# Shaping a nanobody against DHRS7

The target is DHRS7, a short-chain dehydrogenase/reductase from the lancelet Branchiostoma lanceolatum. The sequence used may be just one domain of it.

Target sequence: MPDLKEKVAIITGASSGIGRGTAVEFAQLGAHLALTGRNQEKLQATAKACVEAGTPQDKILLVTGDICDEQLQKNLVEQTVQKFGRVDVLVMTLS

Starting nanobody: QVQLQESGGGLVQPGGSLRLSCAASGTNSDLYAVGWYRQAPGKERELVASIFFSGRTNYAESVEGRFTISRDNVKNTLYLQMNSLKPEDTAMYYCRDFFYVSWGQGTQVTVSS

Computed backbone of the complex, before any changes:
């Protein structure tokens, strides 16, 4: 698979570190992204980096919160499916 | 279907090195976007390194500078070189393709203190 055009990736822990780097790599490959992390400002910085890497901003969903919270998990999945219609990849930085 | 098999774990003294291997087999055994995870007893699994088909890599802060993820496209094998090992690196290590939901048995790394 040389690219991930229109594939949908959920990436947790995306505010910084390996989660941010991983999100940017998926963006370079054309993936649509659902990103979650606890710090809204840092999560928005990741989204900006993903846009710079090639994923349009309207193809990035941000859900700020604690992934250990069951309600956030449900909201993340629901919003991802509502916005993109599918989920192809799940990257959990903590699982 | 891709099957991943981890190997190379063992017992090592603090400051030592180990090289983990992850052999891929199966019909769609291209390692497009893969990572190494670890799980210490009583803790959640954490992603410590990832590598993409492009060759770009990402590392958890706790291992950056000490661990190196790489791949051999001819052998279709993923590696994790672990240097300057610490007791907190003690864990079961797993490789995983990001498109799969299942986990293998992993390979145990124990750093004695």
């Amino acid at each position: 698979m040389p690219d991930l055009k229109e594939k949908v990736a959920i990436i947790t822990g995306a505010s910084s570190g390996i989660g941010r780097g991983t999100a940017v790599e998926f963006a370079q490959l054309g993936a649509h992204l659902a990103l979650t992390g606890r710090n809204q400002e840092k999560l928005q910085a990741t989204a900006k980096a993903c846009v710079e890497a090639g994923t349009p901003q309207d193809k990035i969903l941000l859900v700020t919160g604690d992934i250990c919270d069951e309600q956030l998990q449900k909201n993340l999945v629901e919003q991802t499916v509502q916005k993109f219609g599918r989920v192809d990849v799940l990257v959990m930085t903590l699982s | 279907q891709v099957q991943l098999q981890e190997s190379g774990g063992g017992l090592v003294q603090p400051g030592g090195s180990l090289r983990l291997s992850c052999a891929a087999s199966g019909t769609n055994s291209d390692l497009y976007a893969v990572g190494w995870y670890r799980q210490a007893p009583g803790k959640e699994r954490e992603l410590v390194a990832s590598i993409f088909f492009s060759g770009r890599t990402n590392y958890a802060e706790s291992v950056e500078g000490r661990f190196t993820i790489s791949r051999d496209n001819v052998k279709n094998t993923l590696y994790l070189q672990m240097n300057s090992l610490k007791p907190e690196d003690t864990a079961m290590y797993y490789c995983r393709d990001f498109f799969y939901v299942s986990w293998g048995q992993g390979t145990q790394v124990t750093v004695s203190s």

The site combines a target helix (Ile18, Gly21, Thr22, Glu25, Phe26, Leu29), a strand with its flanking loops (Asp88 to Ser95) and the N-terminal tail. All structures and outcomes here are computed predictions, not laboratory measurements.

Numbering runs sequentially along each chain, not by an antibody scheme, and residues are the binder's unless marked as the target's. Each design modifies the incumbent, the best so far, which is initially the starting nanobody.

## Design 1

Problem: In CDR2, Phe52 rests on target Thr22, Glu25, Phe26 and Leu29, Arg56 forms a salt bridge with target Glu25, and Tyr59 grazes target Ile18. What does p.Phe52Leu/p.Arg56Leu/p.Tyr59Phe do?

Solution: It is predicted to bind worse and has no reliable pose. Losing both an aromatic face and a charge pair probably loosens the hold on the helix.

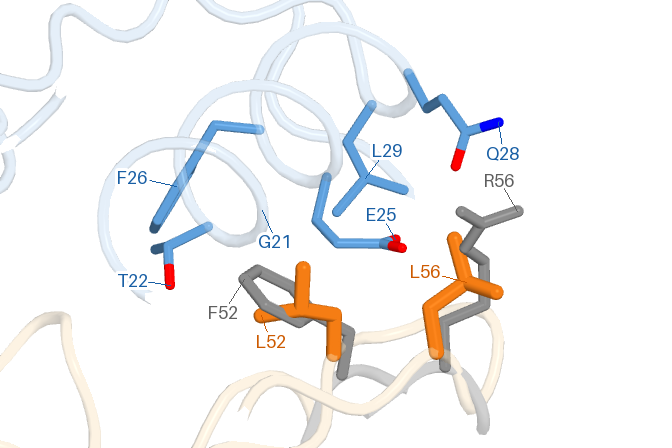
Swaps p.Phe52Leu/p.Arg56Leu overlaid on the incumbent's pose near target Glu25 and Phe26, with old side chains gray, new ones orange and target residues blue. Only one of the repeated predictions is pictured each time, with dashes for its possible hydrogen bonds; the discussion ignores those that don't recur across predictions.

## Design 2

Problem: Asn58 in CDR2 touches target Ile18 and Gly21. In CDR3, Phe99 meets target Leu4 and Val89, while Tyr100 has no lasting partner. How does p.Asn58Leu/p.Phe99Leu/p.Tyr100Ser fare?

Solution: Predicted affinity is about the same, so the incumbent stays. Both leucines keep the old contacts, Leu58 adding target Thr22 and Leu99 target Lys7, while Phe52 loses target Leu29. Gains and losses may cancel.

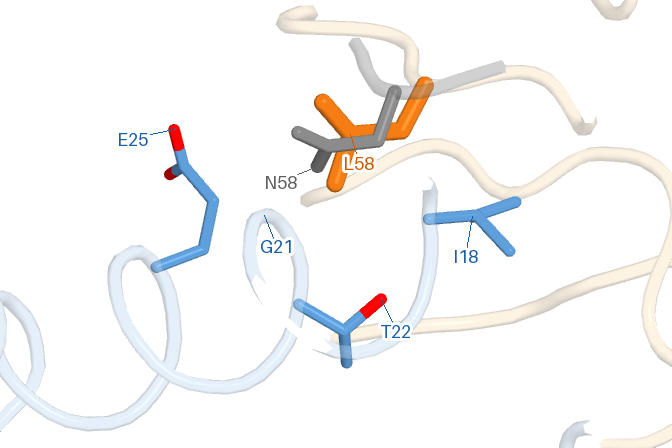
Swap p.Asn58Leu beside target Ile18, Gly21 and Thr22.

## Design 3

Problem: Asn58 and, more faintly, Tyr59 touch target Ile18. What follows from p.Asn58Arg/p.Tyr59Val?

Solution: The design comes out behind in the prediction, with no settled placement. A long, charged arginine may suit this nonpolar patch poorly.

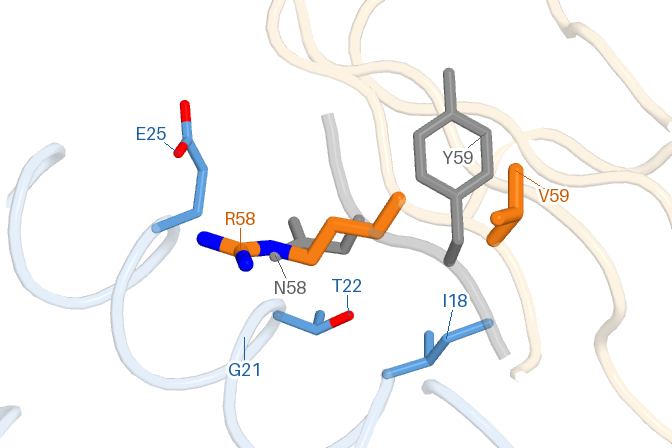
Swaps p.Asn58Arg/p.Tyr59Val near target Ile18 and Gly21.

## Design 4

Problem: Phe52 and Asn58 together cover the target helix from Ile18 to Leu29. What is the effect of p.Phe52Leu/p.Asn58Ser?

Solution: Predicted affinity decreases, and the pose becomes uncertain. Two smaller side chains probably cover too little of the helix.

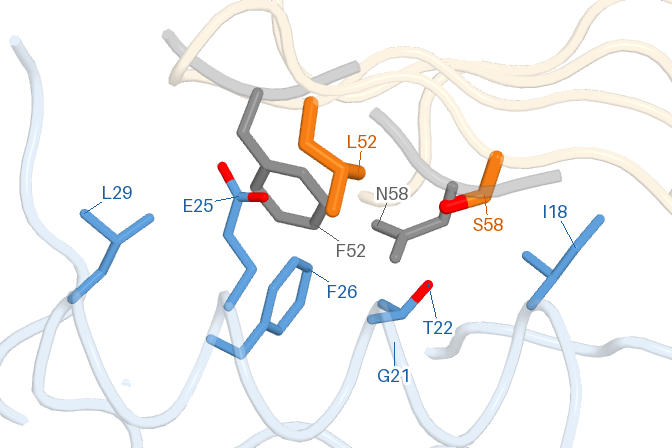
Swaps p.Phe52Leu/p.Asn58Ser facing target Ile18, Thr22 and Phe26.

## Design 5

Problem: Arg56 pairs with target Glu25, Asn58 meets target Ile18, and Phe99 lies against target Leu4 and Val89. What about p.Arg56Gln/p.Asn58Leu/p.Phe99Tyr?

Solution: The modelled interface deteriorates, leaving no dependable contacts. Since Design 2 tolerates Leu58, suspicion falls on the lost salt bridge or the new hydroxyl among nonpolar residues.

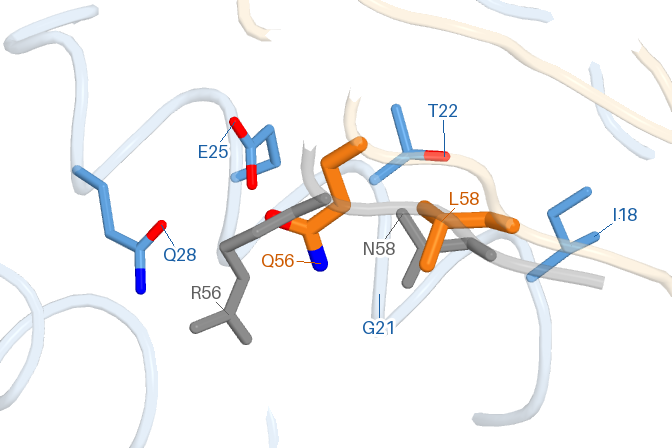
Swaps p.Arg56Gln/p.Asn58Leu near target Ile18 and Glu25.

## Design 6

Problem: Ala33 in CDR1 and Phe98 in CDR3 both touch target Phe26, and Phe98 also reaches target Val91. How does p.Ala33Gly/p.Phe98Met compare?

Solution: It is expected to reduce affinity, and no clear pose emerges. Removing a methyl group and a rigid ring may leave target Phe26 loosely packed.

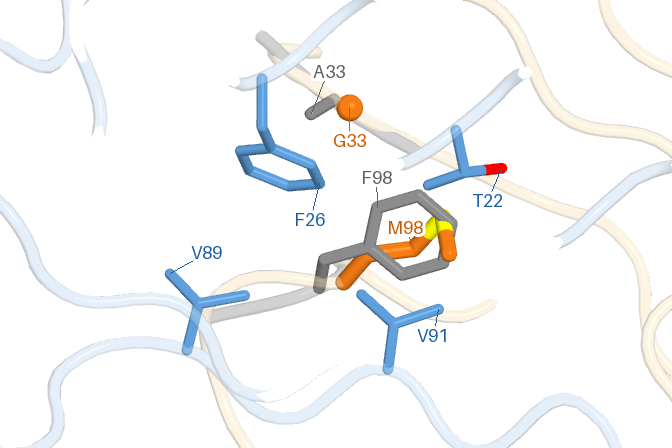
Swaps p.Ala33Gly/p.Phe98Met overlaid on the incumbent's pose by target Phe26 and Val91.

## Design 7

Problem: Asn58 and Tyr59 sit by target Ile18, and Phe98 against target Phe26 and Val91. What does p.Asn58His/p.Tyr59Asn/p.Phe98Tyr bring?

Solution: It is predicted to bind worse and cannot be placed reliably. Burying the Tyr98 hydroxyl could be costly, though the CDR2 swaps may contribute.

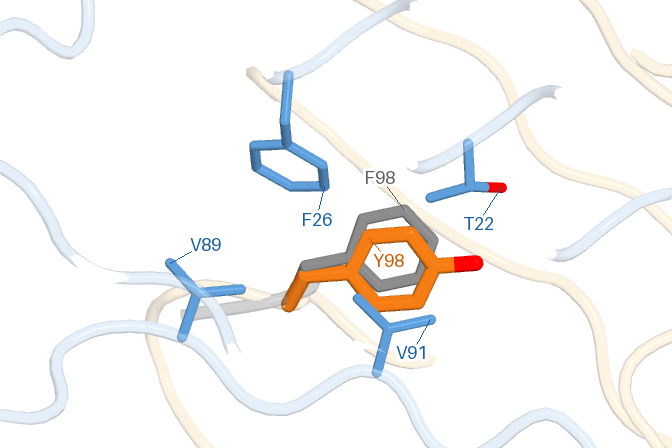
Swap p.Phe98Tyr beside target Phe26 and Val91.

## Design 8

Problem: Tyr32 in CDR1 touches target Met1, Pro2, Leu4 and Leu29, and hydrogen-bonds to that proline's backbone. Phe52 and Asn58 lie on the helix. What happens with p.Tyr32Phe/p.Phe52Met/p.Asn58His?

Solution: Predicted affinity falls, and the arrangement is unresolved. Losing the ring at 52 is a plausible cause, echoing Designs 1 and 4, but no swap is isolated.

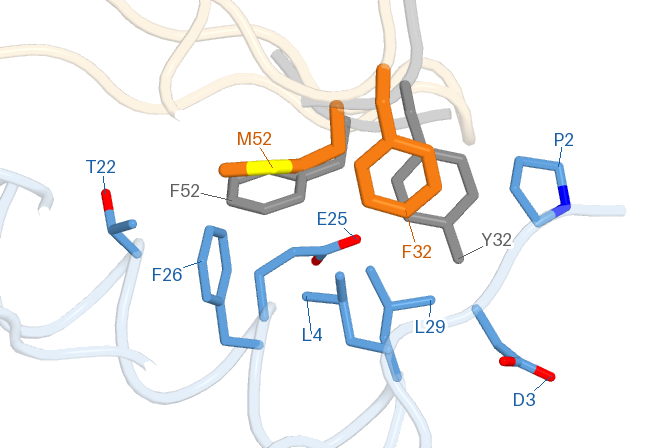
Swaps p.Tyr32Phe/p.Phe52Met near target Pro2, Phe26 and Leu29.

## Design 9

Problem: Tyr59 brushes target Ile18, while Phe98 and Phe99 cover target Leu4, Phe26, Val89 and Val91. How does p.Tyr59Leu/p.Phe98Glu/p.Phe99Met fare?

Solution: It comes out behind in the prediction, without a trustworthy pose. Glutamate is costly to strip of water, so it probably fits this hydrophobic surface badly.

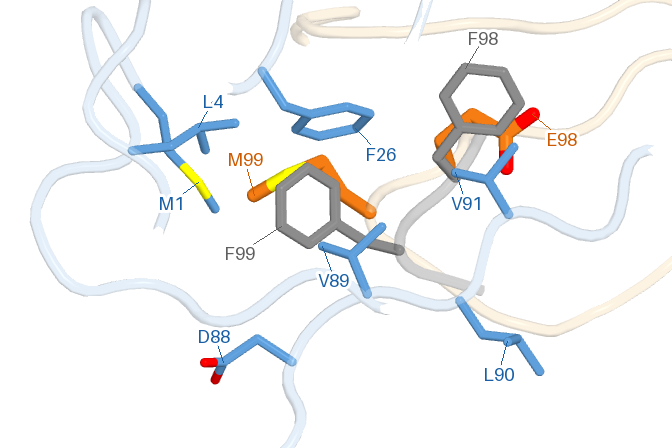
Swaps p.Phe98Glu/p.Phe99Met overlaid on the incumbent's pose near target Phe26, Val89 and Val91.

## Design 10

Problem: Ala33 and Phe52 share target Phe26, and Tyr59 skims target Ile18. What results from p.Ala33Val/p.Phe52Gln/p.Tyr59Ile?

Solution: The modelled interface deteriorates and loses its definite geometry. Polar glutamine may be a poor substitute for the ring at 52, and the other swaps cannot be judged separately.

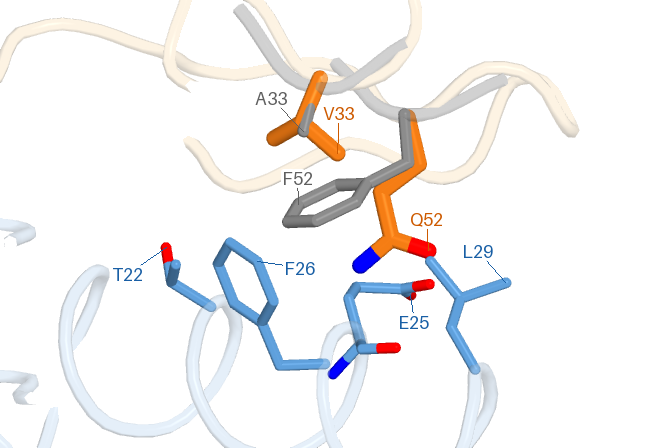
Swaps p.Ala33Val/p.Phe52Gln overlaid on the incumbent's pose by target Thr22 and Phe26.

## Design 11

Problem: Phe98 contacts target Phe26 and Val91, and Phe99 target Leu4 and Val89. What does p.Phe98Leu/p.Phe99Gly do?

Solution: The pair is expected to reduce affinity, and the binder's position is unclear. Much hydrophobic surface disappears, and glycine may also loosen CDR3.

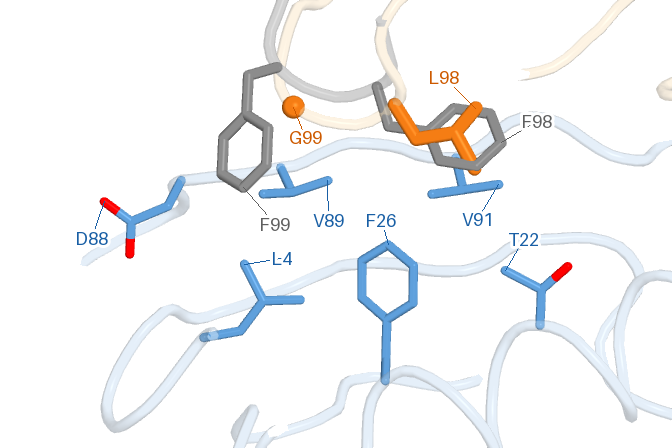
Swaps p.Phe98Leu/p.Phe99Gly facing target Leu4, Phe26 and Val89.

## Design 12

Problem: Ser29 in CDR1 has no consistent contact, whereas Asn58 meets target Ile18 and Gly21. How does p.Ser29Ala/p.Asn58Leu compare?

Solution: The prediction is roughly level, and the swaps are not kept. As in Design 2, Leu58 adds target Thr22 while Phe52 loses target Leu29, apparently an even trade.

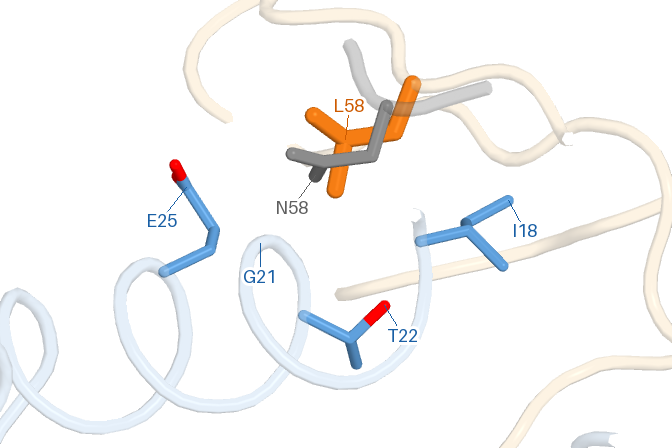
Swap p.Asn58Leu against target Ile18, Gly21 and Thr22.

## Design 13

Problem: Ser50 in CDR2 lightly touches target Ile18 and Thr22, and Asn58 rests on target Ile18 and Gly21. What about p.Ser50Asp/p.Asn58Arg?

Solution: It is predicted to bind worse, with no convincing pose. Both swaps bring charge to an uncharged patch, which probably cannot replace the water they shed.

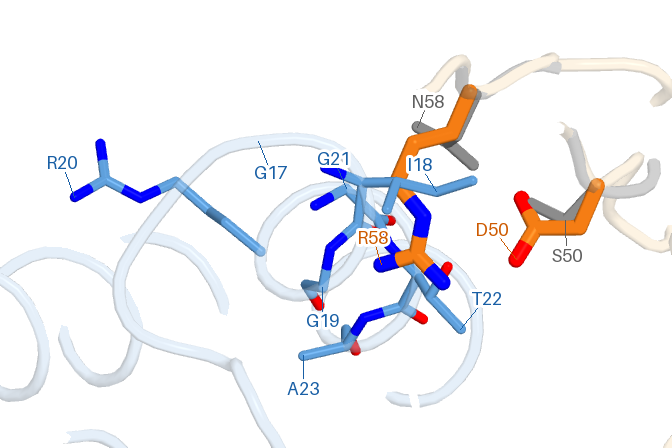
Swaps p.Ser50Asp/p.Asn58Arg overlaid on the incumbent's pose near target Ile18 and Thr22.

## Design 14

Problem: Tyr32 lies against the target's tail, hydrogen-bonded to its Pro2 backbone, and Tyr59 grazes target Ile18. What follows from p.Tyr32Trp/p.Tyr59Phe?

Solution: Predicted affinity decreases, and no firm placement is found. The bulkier tryptophan may crowd the tail, although Phe59 could also matter.

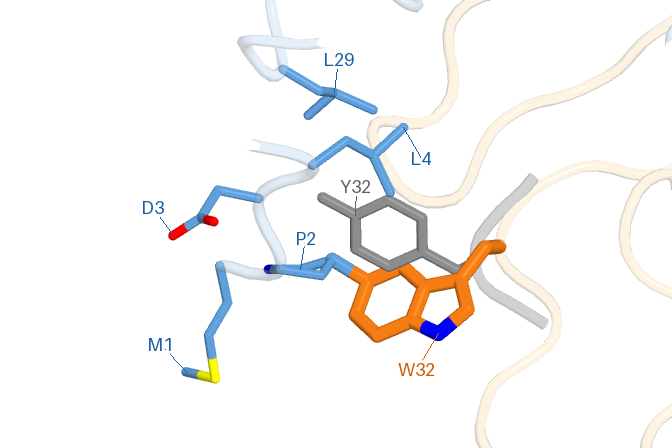
Swap p.Tyr32Trp beside target Met1, Pro2 and Leu4.

## Design 15

Problem: Ser50, Phe52 and Asn58 line the target helix between Ile18 and Leu29. What is the effect of p.Ser50Thr/p.Phe52Trp/p.Asn58Tyr?

Solution: Predicted affinity hardly changes, and the incumbent remains. The pose shifts: Trp52 covers target Ile18, Gly21, Thr22 and Glu25 and hydrogen-bonds to that threonine, while Tyr58 and, faintly, Thr50 touch only target Ile18. Ser54 gains a hydrogen bond to target Glu25, Arg96 gains one to the target Met92 backbone, and Phe99 takes over target Phe26 from Phe98. The helix seems to accept a larger ring by rearranging the interface, without net benefit.

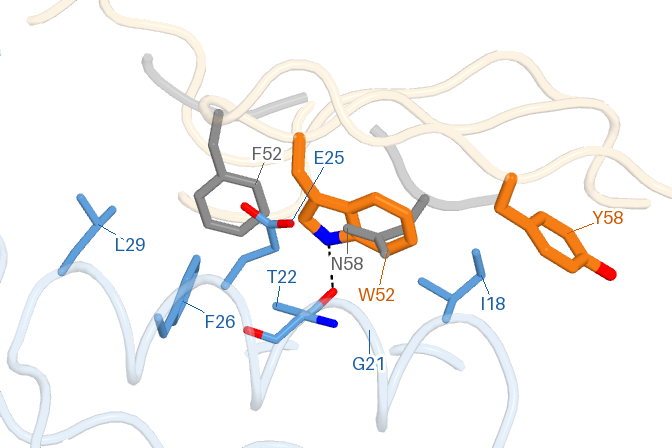
Swaps p.Phe52Trp/p.Asn58Tyr along target Ile18, Thr22 and Glu25.

## Design 16

Problem: Ala33 touches target Phe26, Asn58 meets target Ile18 and Gly21, and Tyr59 brushes that isoleucine. How does p.Ala33Val/p.Asn58Val/p.Tyr59Leu fare?

Solution: It is predicted to bind far better and becomes the incumbent, carrying all three swaps forward. Each new residue keeps its predecessor's partners, while Phe99 gains target Asp88 and Phe52 loses target Thr22, so contacts alone hardly explain the gain. Compact valines may fit the nonpolar helix face more snugly. Val33 and Leu59 also appear in Designs 10 and 9, where accompanying swaps may mask any benefit.

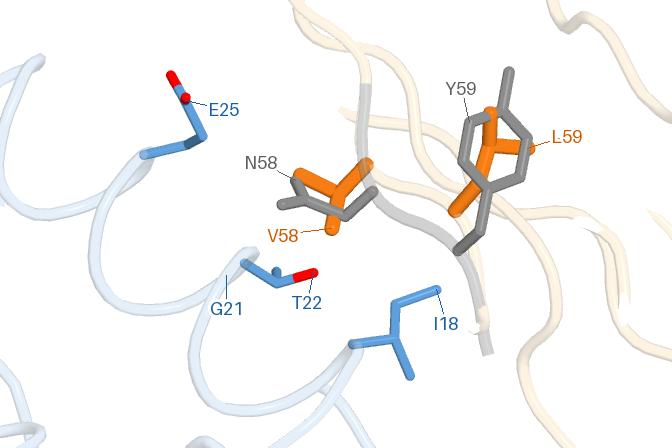
Swaps p.Asn58Val/p.Tyr59Leu beside target Ile18 and Gly21.

## Design 17

Problem: In this incumbent, Tyr32 and the CDR2 residue Phe53 each rest only on target Pro2. What does p.Tyr32Asn/p.Phe53Met do?

Solution: The modelled interface improves greatly, and both swaps join the incumbent. Asn32 has no stable contact, but Met53 reaches target Pro2 and Leu4. Phe52 regains target Thr22, and Arg96 hydrogen-bonds to the target Leu90 backbone. Replacing two bulky rings may let the binder settle against the helix and strand, though neither swap can take sole credit.

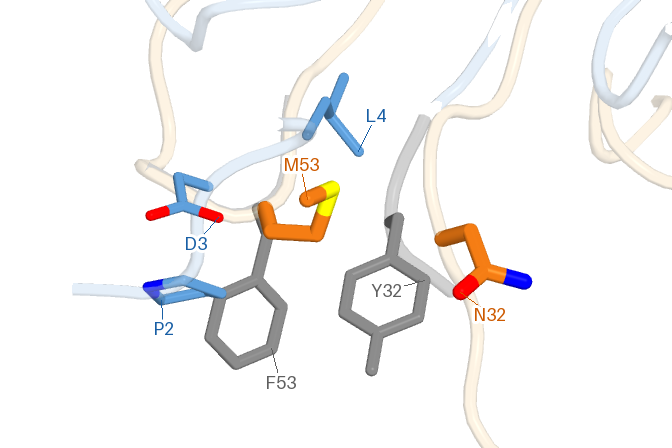
Swaps p.Tyr32Asn/p.Phe53Met near target Pro2 and Leu4.

## Design 18

Problem: Arg56 forms its salt bridge with target Glu25. Phe98 touches target Phe26 and Val91 and shares a backbone hydrogen bond with target Leu90, while Phe99 meets target Asp88 and Val89. What happens with p.Arg56Ala/p.Phe98Leu/p.Phe99Leu?

Solution: It comes out far behind in the prediction. Ala56 still touches target Glu25 but cannot pair with its charge. Leu98 keeps only target Val91, and Leu99 exchanges target Asp88 for Leu4. Although Glu44 gains target Ser95, Met53 loses target Leu4, and the hydrogen bonds from Ser50 to target Thr22 and Arg96 to target Leu90 vanish. Since Design 2 tolerates Leu99, the swaps at 56 and 98 are the likelier causes.

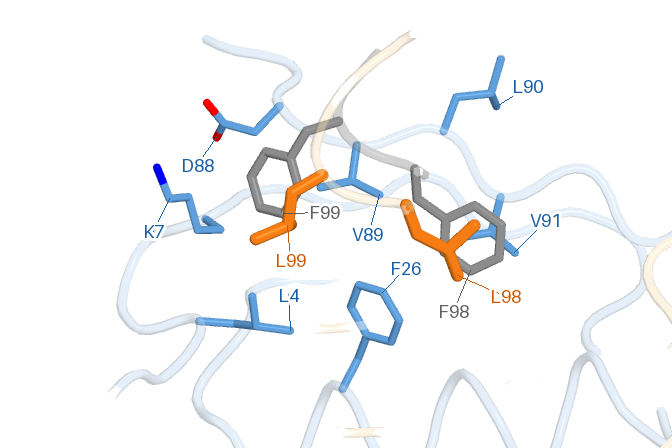
Swaps p.Phe98Leu/p.Phe99Leu facing target Phe26, Val89 and Val91.

## Design 19

Problem: Asn28 in CDR1 has no regular partner, while Phe98 spans target Phe26, Leu90 and Val91. What results from p.Asn28Asp/p.Phe98Trp?

Solution: Predicted affinity decreases sharply, and no reliable pose remains. Tryptophan is probably too large for the space between helix and strand, though an effect of the new charge cannot be excluded.

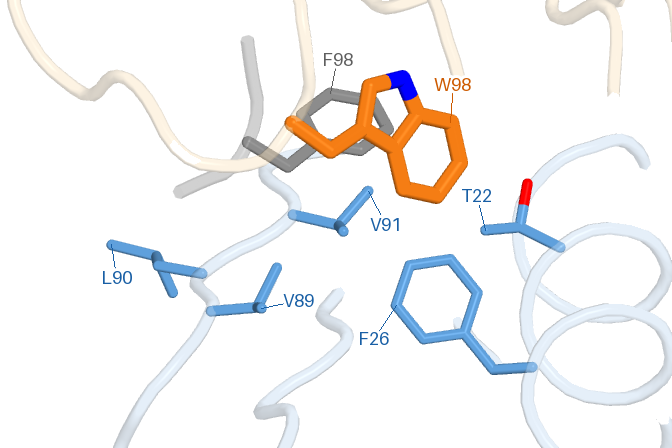
Swap p.Phe98Trp beside target Phe26, Leu90 and Val91.

## What this target wants

The best overall is Design 17, p.Tyr32Asn/p.Ala33Val/p.Phe53Met/p.Asn58Val/p.Tyr59Leu relative to the start, and it is predicted to bind far better than the starting nanobody.

Final sequence: QVQLQESGGGLVQPGGSLRLSCAASGTNSDLNVVGWYRQAPGKERELVASIFMSGRTVLAESVEGRFTISRDNVKNTLYLQMNSLKPEDTAMYYCRDFFYVSWGQGTQVTVSS

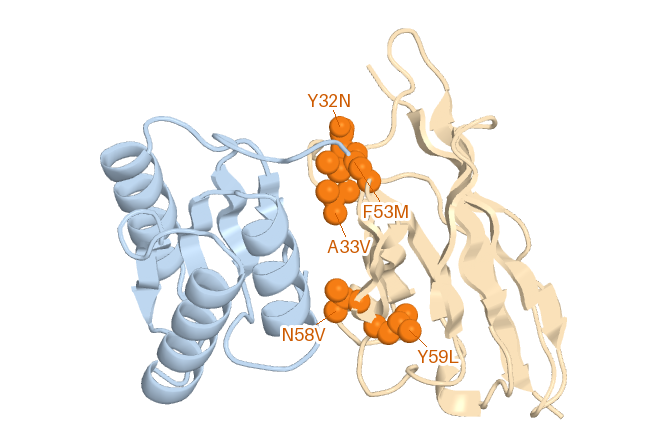
The whole final complex, with the target pale blue, the binder pale orange and side chains that differ from the start as orange spheres.

The predictions favor a hydrophobic cluster around target Phe26, made of Phe98, an aromatic ring at 52 and a compact valine at 33. Along the helix, they favor Arg56 opposite target Glu25, small polar Ser50 at target Thr22, and Val58 over target Ile18 and Gly21, with Leu59 at the edge. Near the tail, they prefer flexible Met53 with small Asn32 to the original rings. Position 99 suits a sizeable hydrophobic residue, with leucine tolerated in one setting.

Hydrogen bonds to the target backbone from Leu90 to Ser95 complete the modelled interface. They come from Arg96 and Phe98 in CDR3 and from framework Tyr37, Arg45 and Leu47.

Because the swaps all come in groups, these preferences are inferences. Within that limit, the predictions argue against replacing Phe98 or Arg56, removing the ring at 52, placing charge at 50 or 58, and cutting 33 or 99 down to glycine.